A minibinder against rice DEAD-box RNA helicase 41

The target was the helicase C-terminal domain of DEAD-box ATP-dependent RNA helicase 41 from Oryza sativa subsp. japonica. Its site was mostly helical, with nonpolar F19, I40, L44, L45, A48, V51 and A52 among charged K12, K15, D43 and E47. All structures and binding outcomes here were computed, not measured.

Target sequence: SVKQVVIWVESKQKKQKIFEIMTSKQHFKPPAVVFVSSRIGADLLSEAITVATGLKVVSIHGDKTMNERRESLRRFLTGEVSVVVCTGVLGRGMDLLKVRQVILFDMPNSIDEYVHQVGRASRMGVEGMAIVFVNEEDRNLFRELVQILKTAGAPIPRELANSK

Starting binder, 83 residues: MKKAKRMFKRFLKNKKNRKQLEKFAKLLKKELGIDLDEIDADNMSDEEFKNFLSTVFFEAFLSDDFTDDFLGKLLEILKEGFR

Computed backbone of the complex, before any changes:
């Protein structure tokens, strides 16, 4: 199973919040996958993490060649790289990965994709963690998300619980 | 490195980015004490320029005041400098 930690984070605060998490030895649990909504966003965030933390990070998205994606995955699987930042659309190679932590920087467009992304932290014998940023822009998913969180017994942020 | 420095000088003169460049200049002065008008990439060593690019990219990224297009162009320059 996967522990789901959903945090209400306004879009302008997401960058500060992820760096707070990734510089915290208590909260950051590599190897980790970070999901973002755009290809350029993946490139920008991966470089920003590298600059700020010195961690070895790669981005994976549709503008990468298949050879680039394979090499990035190889580096991640061998431990050479501790973080992947990717879009959800090209996460099929990621379906086989089991990581310690998943961070949904941007919510996906559907609840099915949410479940797939969170599921990357599902490890046999060890509970993984998914940290999930949500805000009002994700309102179309709230009903289904609340149901998932209730079924899992996960805490529900006040802002999400009070929304229709 | 010479290519990255040319790219940066061209980046600073692009009138399509005028408003973003004004914000960038204010950010650099406020956060780093740097006057962008006084930066001459050609007078920086290659290592100084790389460190400068990394620093200003991160500050601009973190501020959340810049478009993805603007940040993407700055990232292209940074990547060229580390080639």
């Amino acid at each position: 199973s996967v522990k789901q930690v959903v945090i209400w984070v306004e879009s302008k605060q997401k960058k500060q919040k992820i760096f707070e998490i990734m510089t915290s030895k208590q909260h950051f649990k590599p190897p980790a996958v970070v999901f973002v909504s755009s290809r350029i966003g993946a490139d920008l965030l991966s470089e920003a993490i590298t600059v700020a933390t010195g961690l070895k990070v790669v981005s994976i998205h549709g503008d990468k060649t298949m050879n680039e994606r394979r090499e990035s995955l190889r580096r991640f699987l061998t431990g050479e790289v501790s973080v992947v930042v990717c879009t959800g659309v090209l996460g099929r190679g990621m379906d086989l990965l089991k990581v310690r932590q998943v961070i949904l920087f941007d919510m996906p467009n559907s609840i099915d994709e949410y479940v797939h992304q969170v599921g990357r932290a599902s490890r046999m014998g060890v509970e993984g963690m998914a940290i999930v940023f949500v805000n009002e822009e994700d309102r179309n998913l709230f009903r289904e998300l609340v149901q998932i969180l209730k079924t899992a017994g996960a805490p529900i942020p006040r802002e999400l619980a009070n929304s229709k | 490195m010479k290519k990255a420095k040319r790219m940066f000088k061209r980046f600073l003169k692009n009138k399509k980015n005028r408003k973003q460049l004004e914000k960038f200049a204010k950010l650099l002065k406020k956060e780093l004490g740097i006057d962008l008008d006084e930066i001459d990439a050609d007078n920086m060593s290659d290592e100084e320029f790389k460190n400068f690019l990394s620093t200003v990219f991160f500050e601009a990224f973190l501020s959340d005041d810049f478009t993805d297009d603007f940040l993407g162009k700055l990232l292209e320059i940074l990547k060229e400098g580390f080639r």

Every mutation was made in the binder, and each candidate was compared with the parent, the best design up to that point.

The first candidate combined F61E, D64E and L75Q. F61, in helix 3, lay against target K15, F19, L44, L45 and A48; loop residue D64 formed a salt bridge with K15; and L75, in helix 4, touched D43, L44 and E47. Versus the parent, it was predicted to bind far worse. No reliable pose emerged. Making two hydrophobic contact residues polar may have been responsible, but the mutations were not separated.

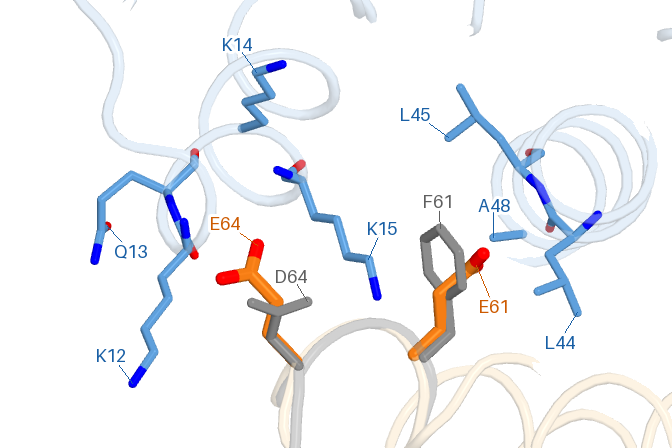
F61E and D64E overlaid on the parent's pose near target K15, L44, L45 and A48, with old side chains gray, new ones orange and target residues blue. In every panel, a dashed line is a polar contact in that particular model; the text goes by what most predictions agree on, which may be fewer bonds.

L62M changed a helix 3 leucine that rested on target K15 and F19. With it introduced, the model showed tighter binding, and it was kept. Methionine touched the same residues, while binder F61 lost contact with F19. The flexible, unbranched chain may have fitted this spot better.

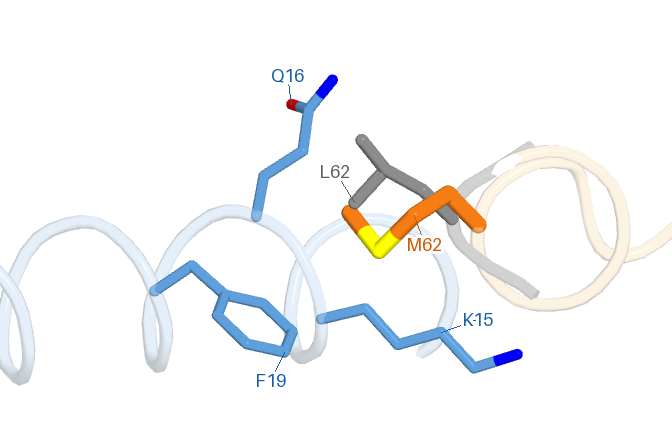
L62M beside target K15, Q16 and F19.

F82K replaced a helix 4 phenylalanine that had no lasting target contact. All told, this variant was predicted to bind more strongly, and it became the parent. The lysine formed a salt bridge with target E47, the likely source of the gain.

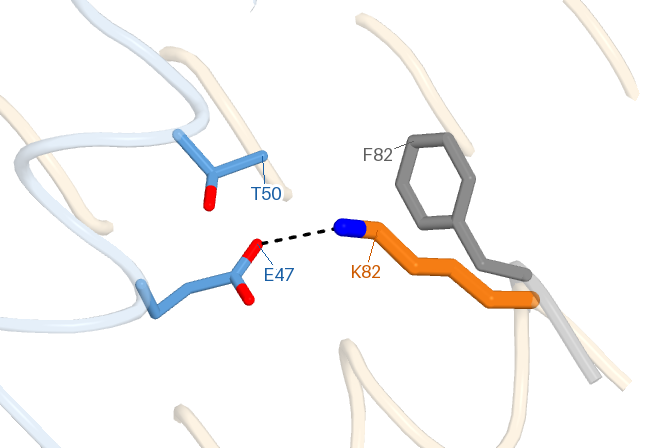
F82K beside target E47 and T50.

F57I, M62W and L71I came together. F57, in helix 3, lay on target L44, E47 and A48, M62 on K15 and F19, and helix 4's L71 on L44. According to the model, the set likely diminished binding greatly. The complex could not be placed with confidence. Reshaping three contact residues may have spoiled the fit, though this candidate could not apportion the loss.

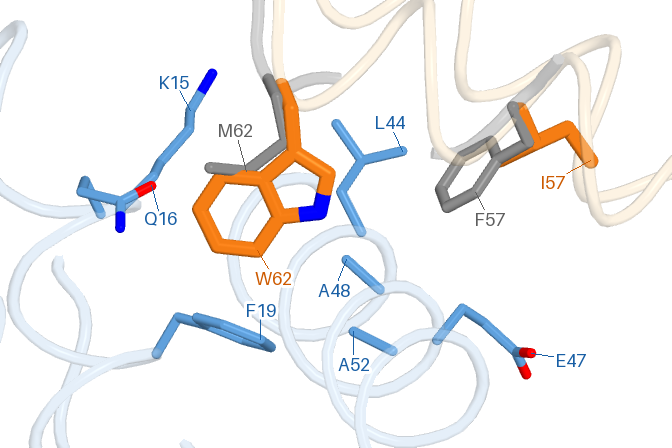
M62W and F57I near target K15, F19, L44, E47 and A48.

Next came S54Y, F58V and D64E. In helix 3, S54 touched target V51 and F58 sat against F19, A48, V51 and A52, while D64 paired with K15. Against the parent, predicted binding was much worse. There was no dependable pose. Loss of the F58 ring, crowding at 54 or the longer acid at 64 could each have contributed.

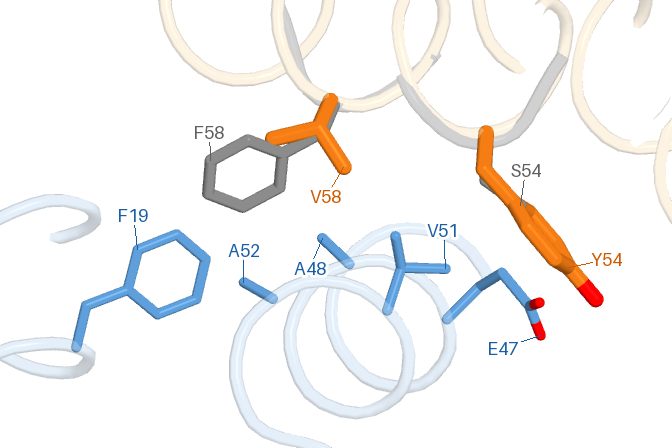
F58V and S54Y near target F19, A48, V51 and A52.

F57Y added a hydroxyl to the ring lying on target L44, E47 and A48. With this mutation, computed binding held steady, and the parent stayed. Tyrosine kept those contacts and hydrogen-bonded to the L44 backbone. The cost of taking the hydroxyl out of water may have offset that bond.

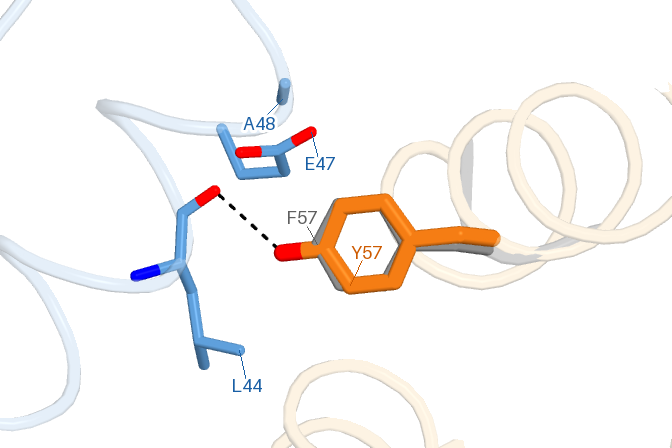
F57Y beside target L44, E47 and A48.

I77V shortened a helix 4 residue with no regular target contact. Overall, the variant was expected to bind no differently, and it was not kept. Valine also stayed clear of the target, which probably explained the indifference.

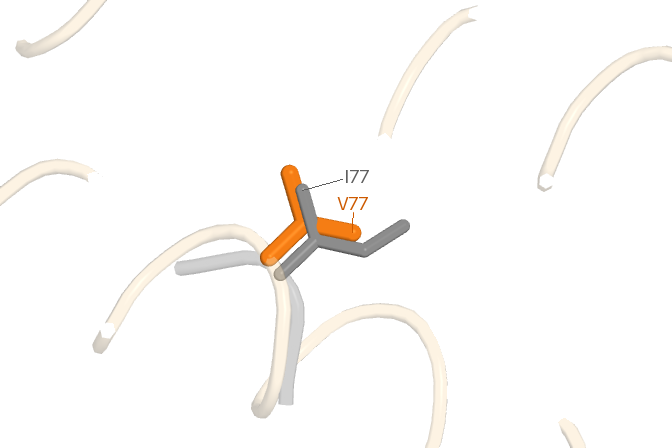
I77V, with no target residue close enough to be drawn.

S54G, F57Y and E76A were then combined. S54 touched target V51, F57 covered L44, E47 and A48, and helix 4's E76 had no steady partner. By the model's account, they likely had little effect on binding, so none was retained. Glycine only grazed V51, tyrosine repeated its backbone hydrogen bond, and alanine made no lasting contact. The serine's contact seemed dispensable.

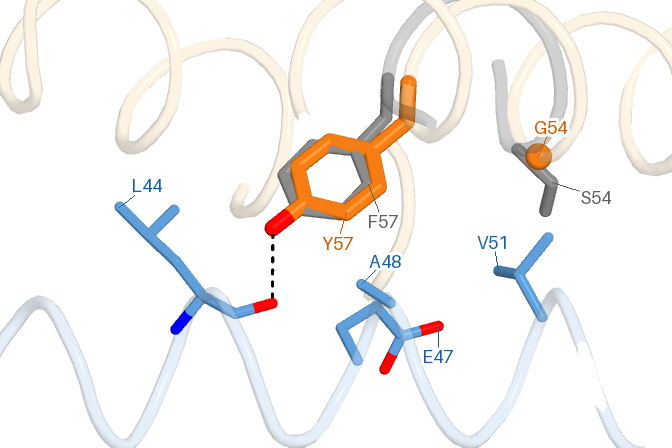
F57Y and S54G near target L44, E47, A48 and V51.

F57L put an aliphatic side chain in place of the ring on target L44, E47 and A48. Compared with the parent, it was predicted to bind far worse. Leucine only brushed L44, and binder S54 lost target V51. A new salt bridge from binder K79 to target D43 did not compensate. Hydrophobicity alone was apparently insufficient without the ring's reach and flat face.

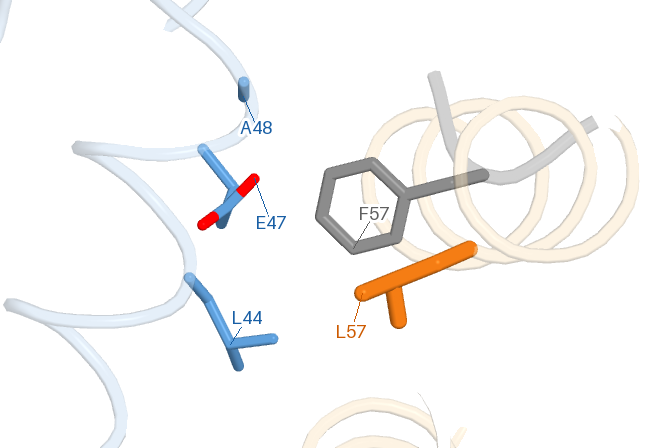
F57L beside target L44, E47 and A48.

Another candidate carried R18K, S54G and D64N. R18, in helix 2, had no stable target contact, S54 touched target V51, and D64 was salt-bridged to K15. With these introduced, modelled binding tightened, and all three were carried forward. Binder K18 stayed off the target and G54 scarcely reached V51, while N64 hydrogen-bonded to target K15 and the backbone of K12. Unlike aspartate, asparagine can donate as well as accept hydrogen bonds, a plausible source of the gain, although D64N was never tested alone.

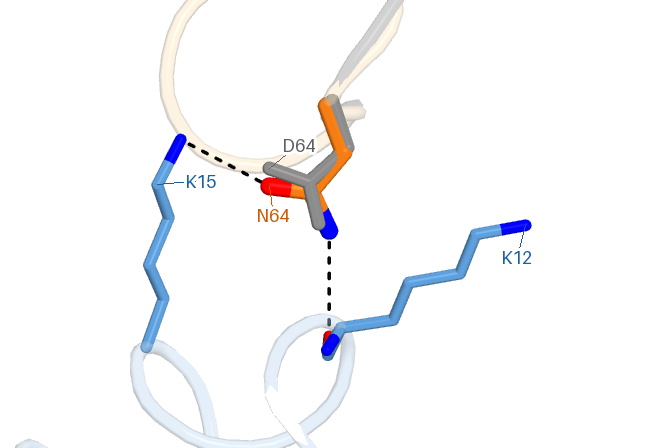
D64N beside target K12 and K15.

N64G removed the loop side chain that bonded to target K12 and K15. On balance, the variant was predicted to bind far more weakly. Both hydrogen bonds vanished, leaving only a glancing contact with K15. The amide appeared to anchor the loop, which glycine may also have loosened.

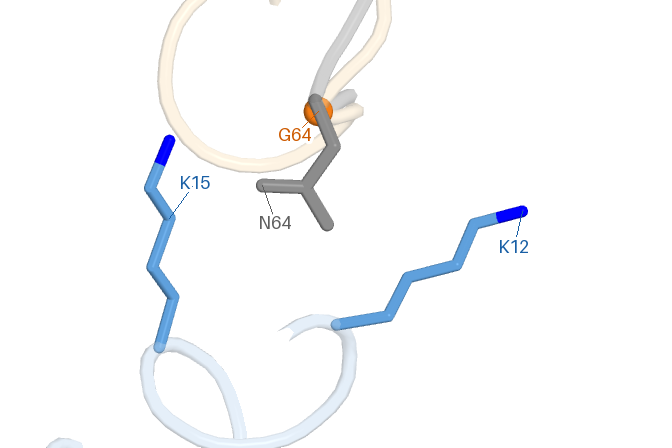
N64G beside target K12 and K15.

F57Y was tried on the updated parent, where F57 still met target L44, E47 and A48. The model indicated that it likely left binding about the same, and it was set aside. The bond to the L44 backbone returned, while binder F58 lost target V51. Either ring seemed to serve here.

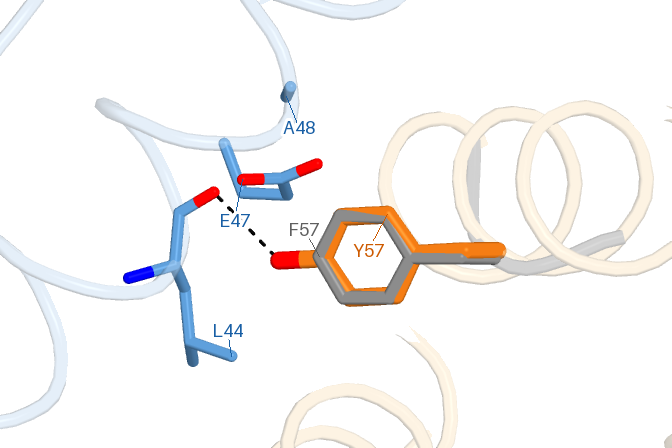
F57Y on the updated parent, beside target L44, E47 and A48.

D68L replaced a helix 4 aspartate that leaned on target I40. Versus the parent, it was computed to bind worse. Leucine made only marginal contact with I40 and L44, so nonpolar neighbors did not guarantee a fit. Aspartate may also have stabilized this early part of the helix.

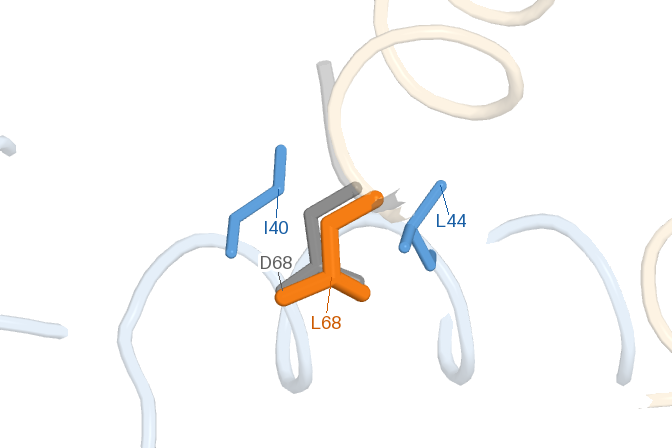
D68L beside target I40 and L44.

M1S, L28V and L53V altered the N-terminus, helix 2 and helix 3, at positions lacking steady target contacts. With all three in place, predicted binding was essentially unchanged, and the parent stood. The new residues likewise stayed off the target, presumably leaving the interface undisturbed.

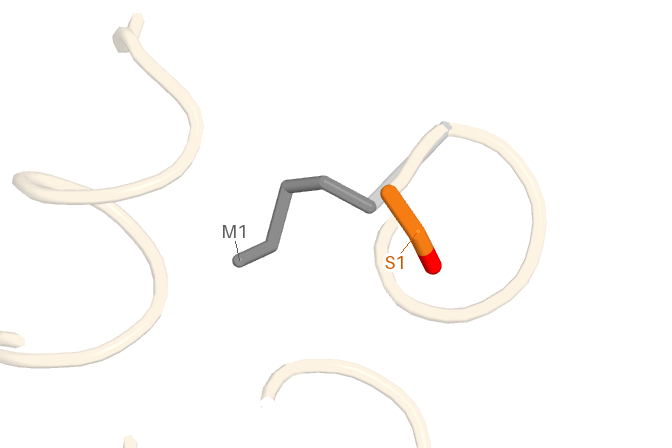
M1S, with no target residue near enough to be shown.

F57V exchanged the ring against target L44, E47 and A48 for a small, branched side chain. All told, it was expected to bind much more weakly. Valine hardly reached L44, binder F58 lost target F19 and A52, and binder D68 lost I40. Binder N64, D68 and K79 gained contacts with target K12, S38 and D43, respectively, suggesting that the binder had shifted without the ring's support.

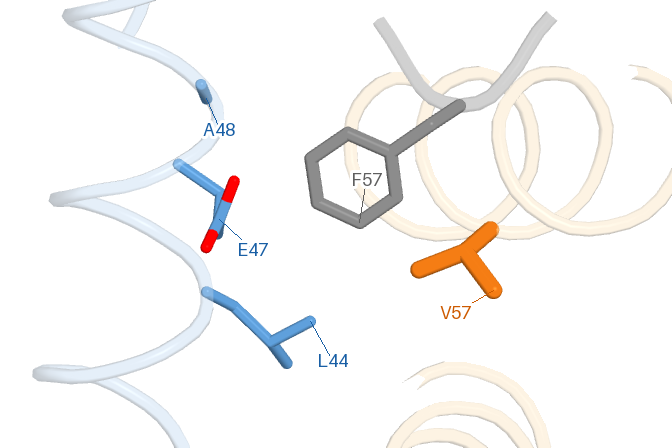
F57V beside target L44, E47 and A48.

K82Y replaced the lysine that paired with target E47. From what the model said, it likely had no real effect on binding, and lysine was retained. Tyrosine lay against E47 and hydrogen-bonded to it, while binder F58 lost target V51. A neutral donor could apparently stand in for the charge.

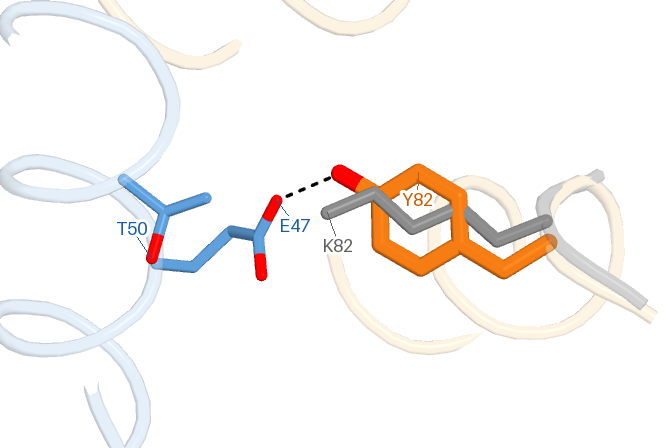
K82Y beside target E47 and T50.

F57I was tested alone, replacing the ring on target L44, E47 and A48. Relative to the parent, it was predicted to bind far worse. Isoleucine just skimmed L44, and the salt bridge from binder K79 to target D43 appeared again without rescuing it. As with leucine and valine, the missing ring was the likely cause, and it could have been enough to explain the earlier F57I, M62W and L71I result.

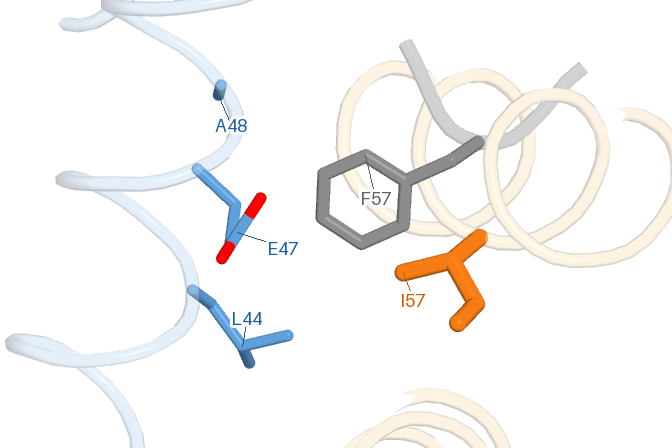
F57I beside target L44, E47 and A48.

The best design carried R18K, S54G, L62M, D64N and F82K. It had a confidently modelled interface and was predicted to bind far better than the starting binder.

Final sequence: MKKAKRMFKRFLKNKKNKKQLEKFAKLLKKELGIDLDEIDADNMSDEEFKNFLGTVFFEAFMSNDFTDDFLGKLLEILKEGKR

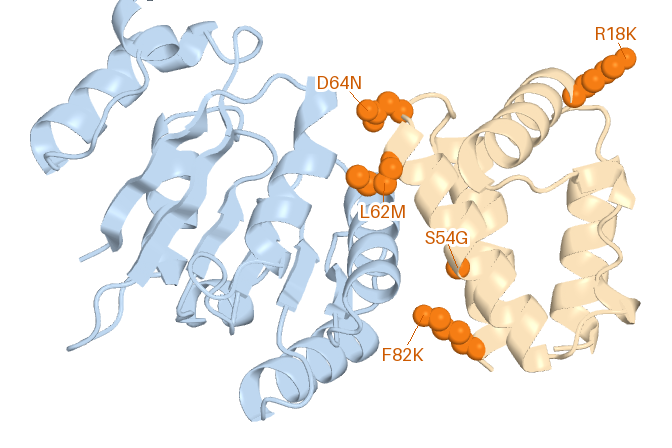
The final complex, with the target pale blue, the binder pale orange and side chains that differ from the start as orange spheres.

The predictions favored an aromatic core on helix 3. Binder position 57 needed phenylalanine or tyrosine over target L44, E47 and A48, whereas leucine, isoleucine and valine all cost heavily. Binder F58 and F61 covered the nonpolar patch from target F19 to A52, and binder L71, L75 and L78 lined target L44 and E47, though none of these five was mutated alone. At binder position 62, methionine was preferred to leucine against target K15 and F19.

Around that core, the predictions favored well-placed polar groups: asparagine at binder position 64 for target K12 and K15, lysine or tyrosine at 82 for target E47, and aspartate over leucine at 68. They argued against glycine at 64 and against giving up core packing, for which new peripheral salt bridges or hydrogen bonds did not make up.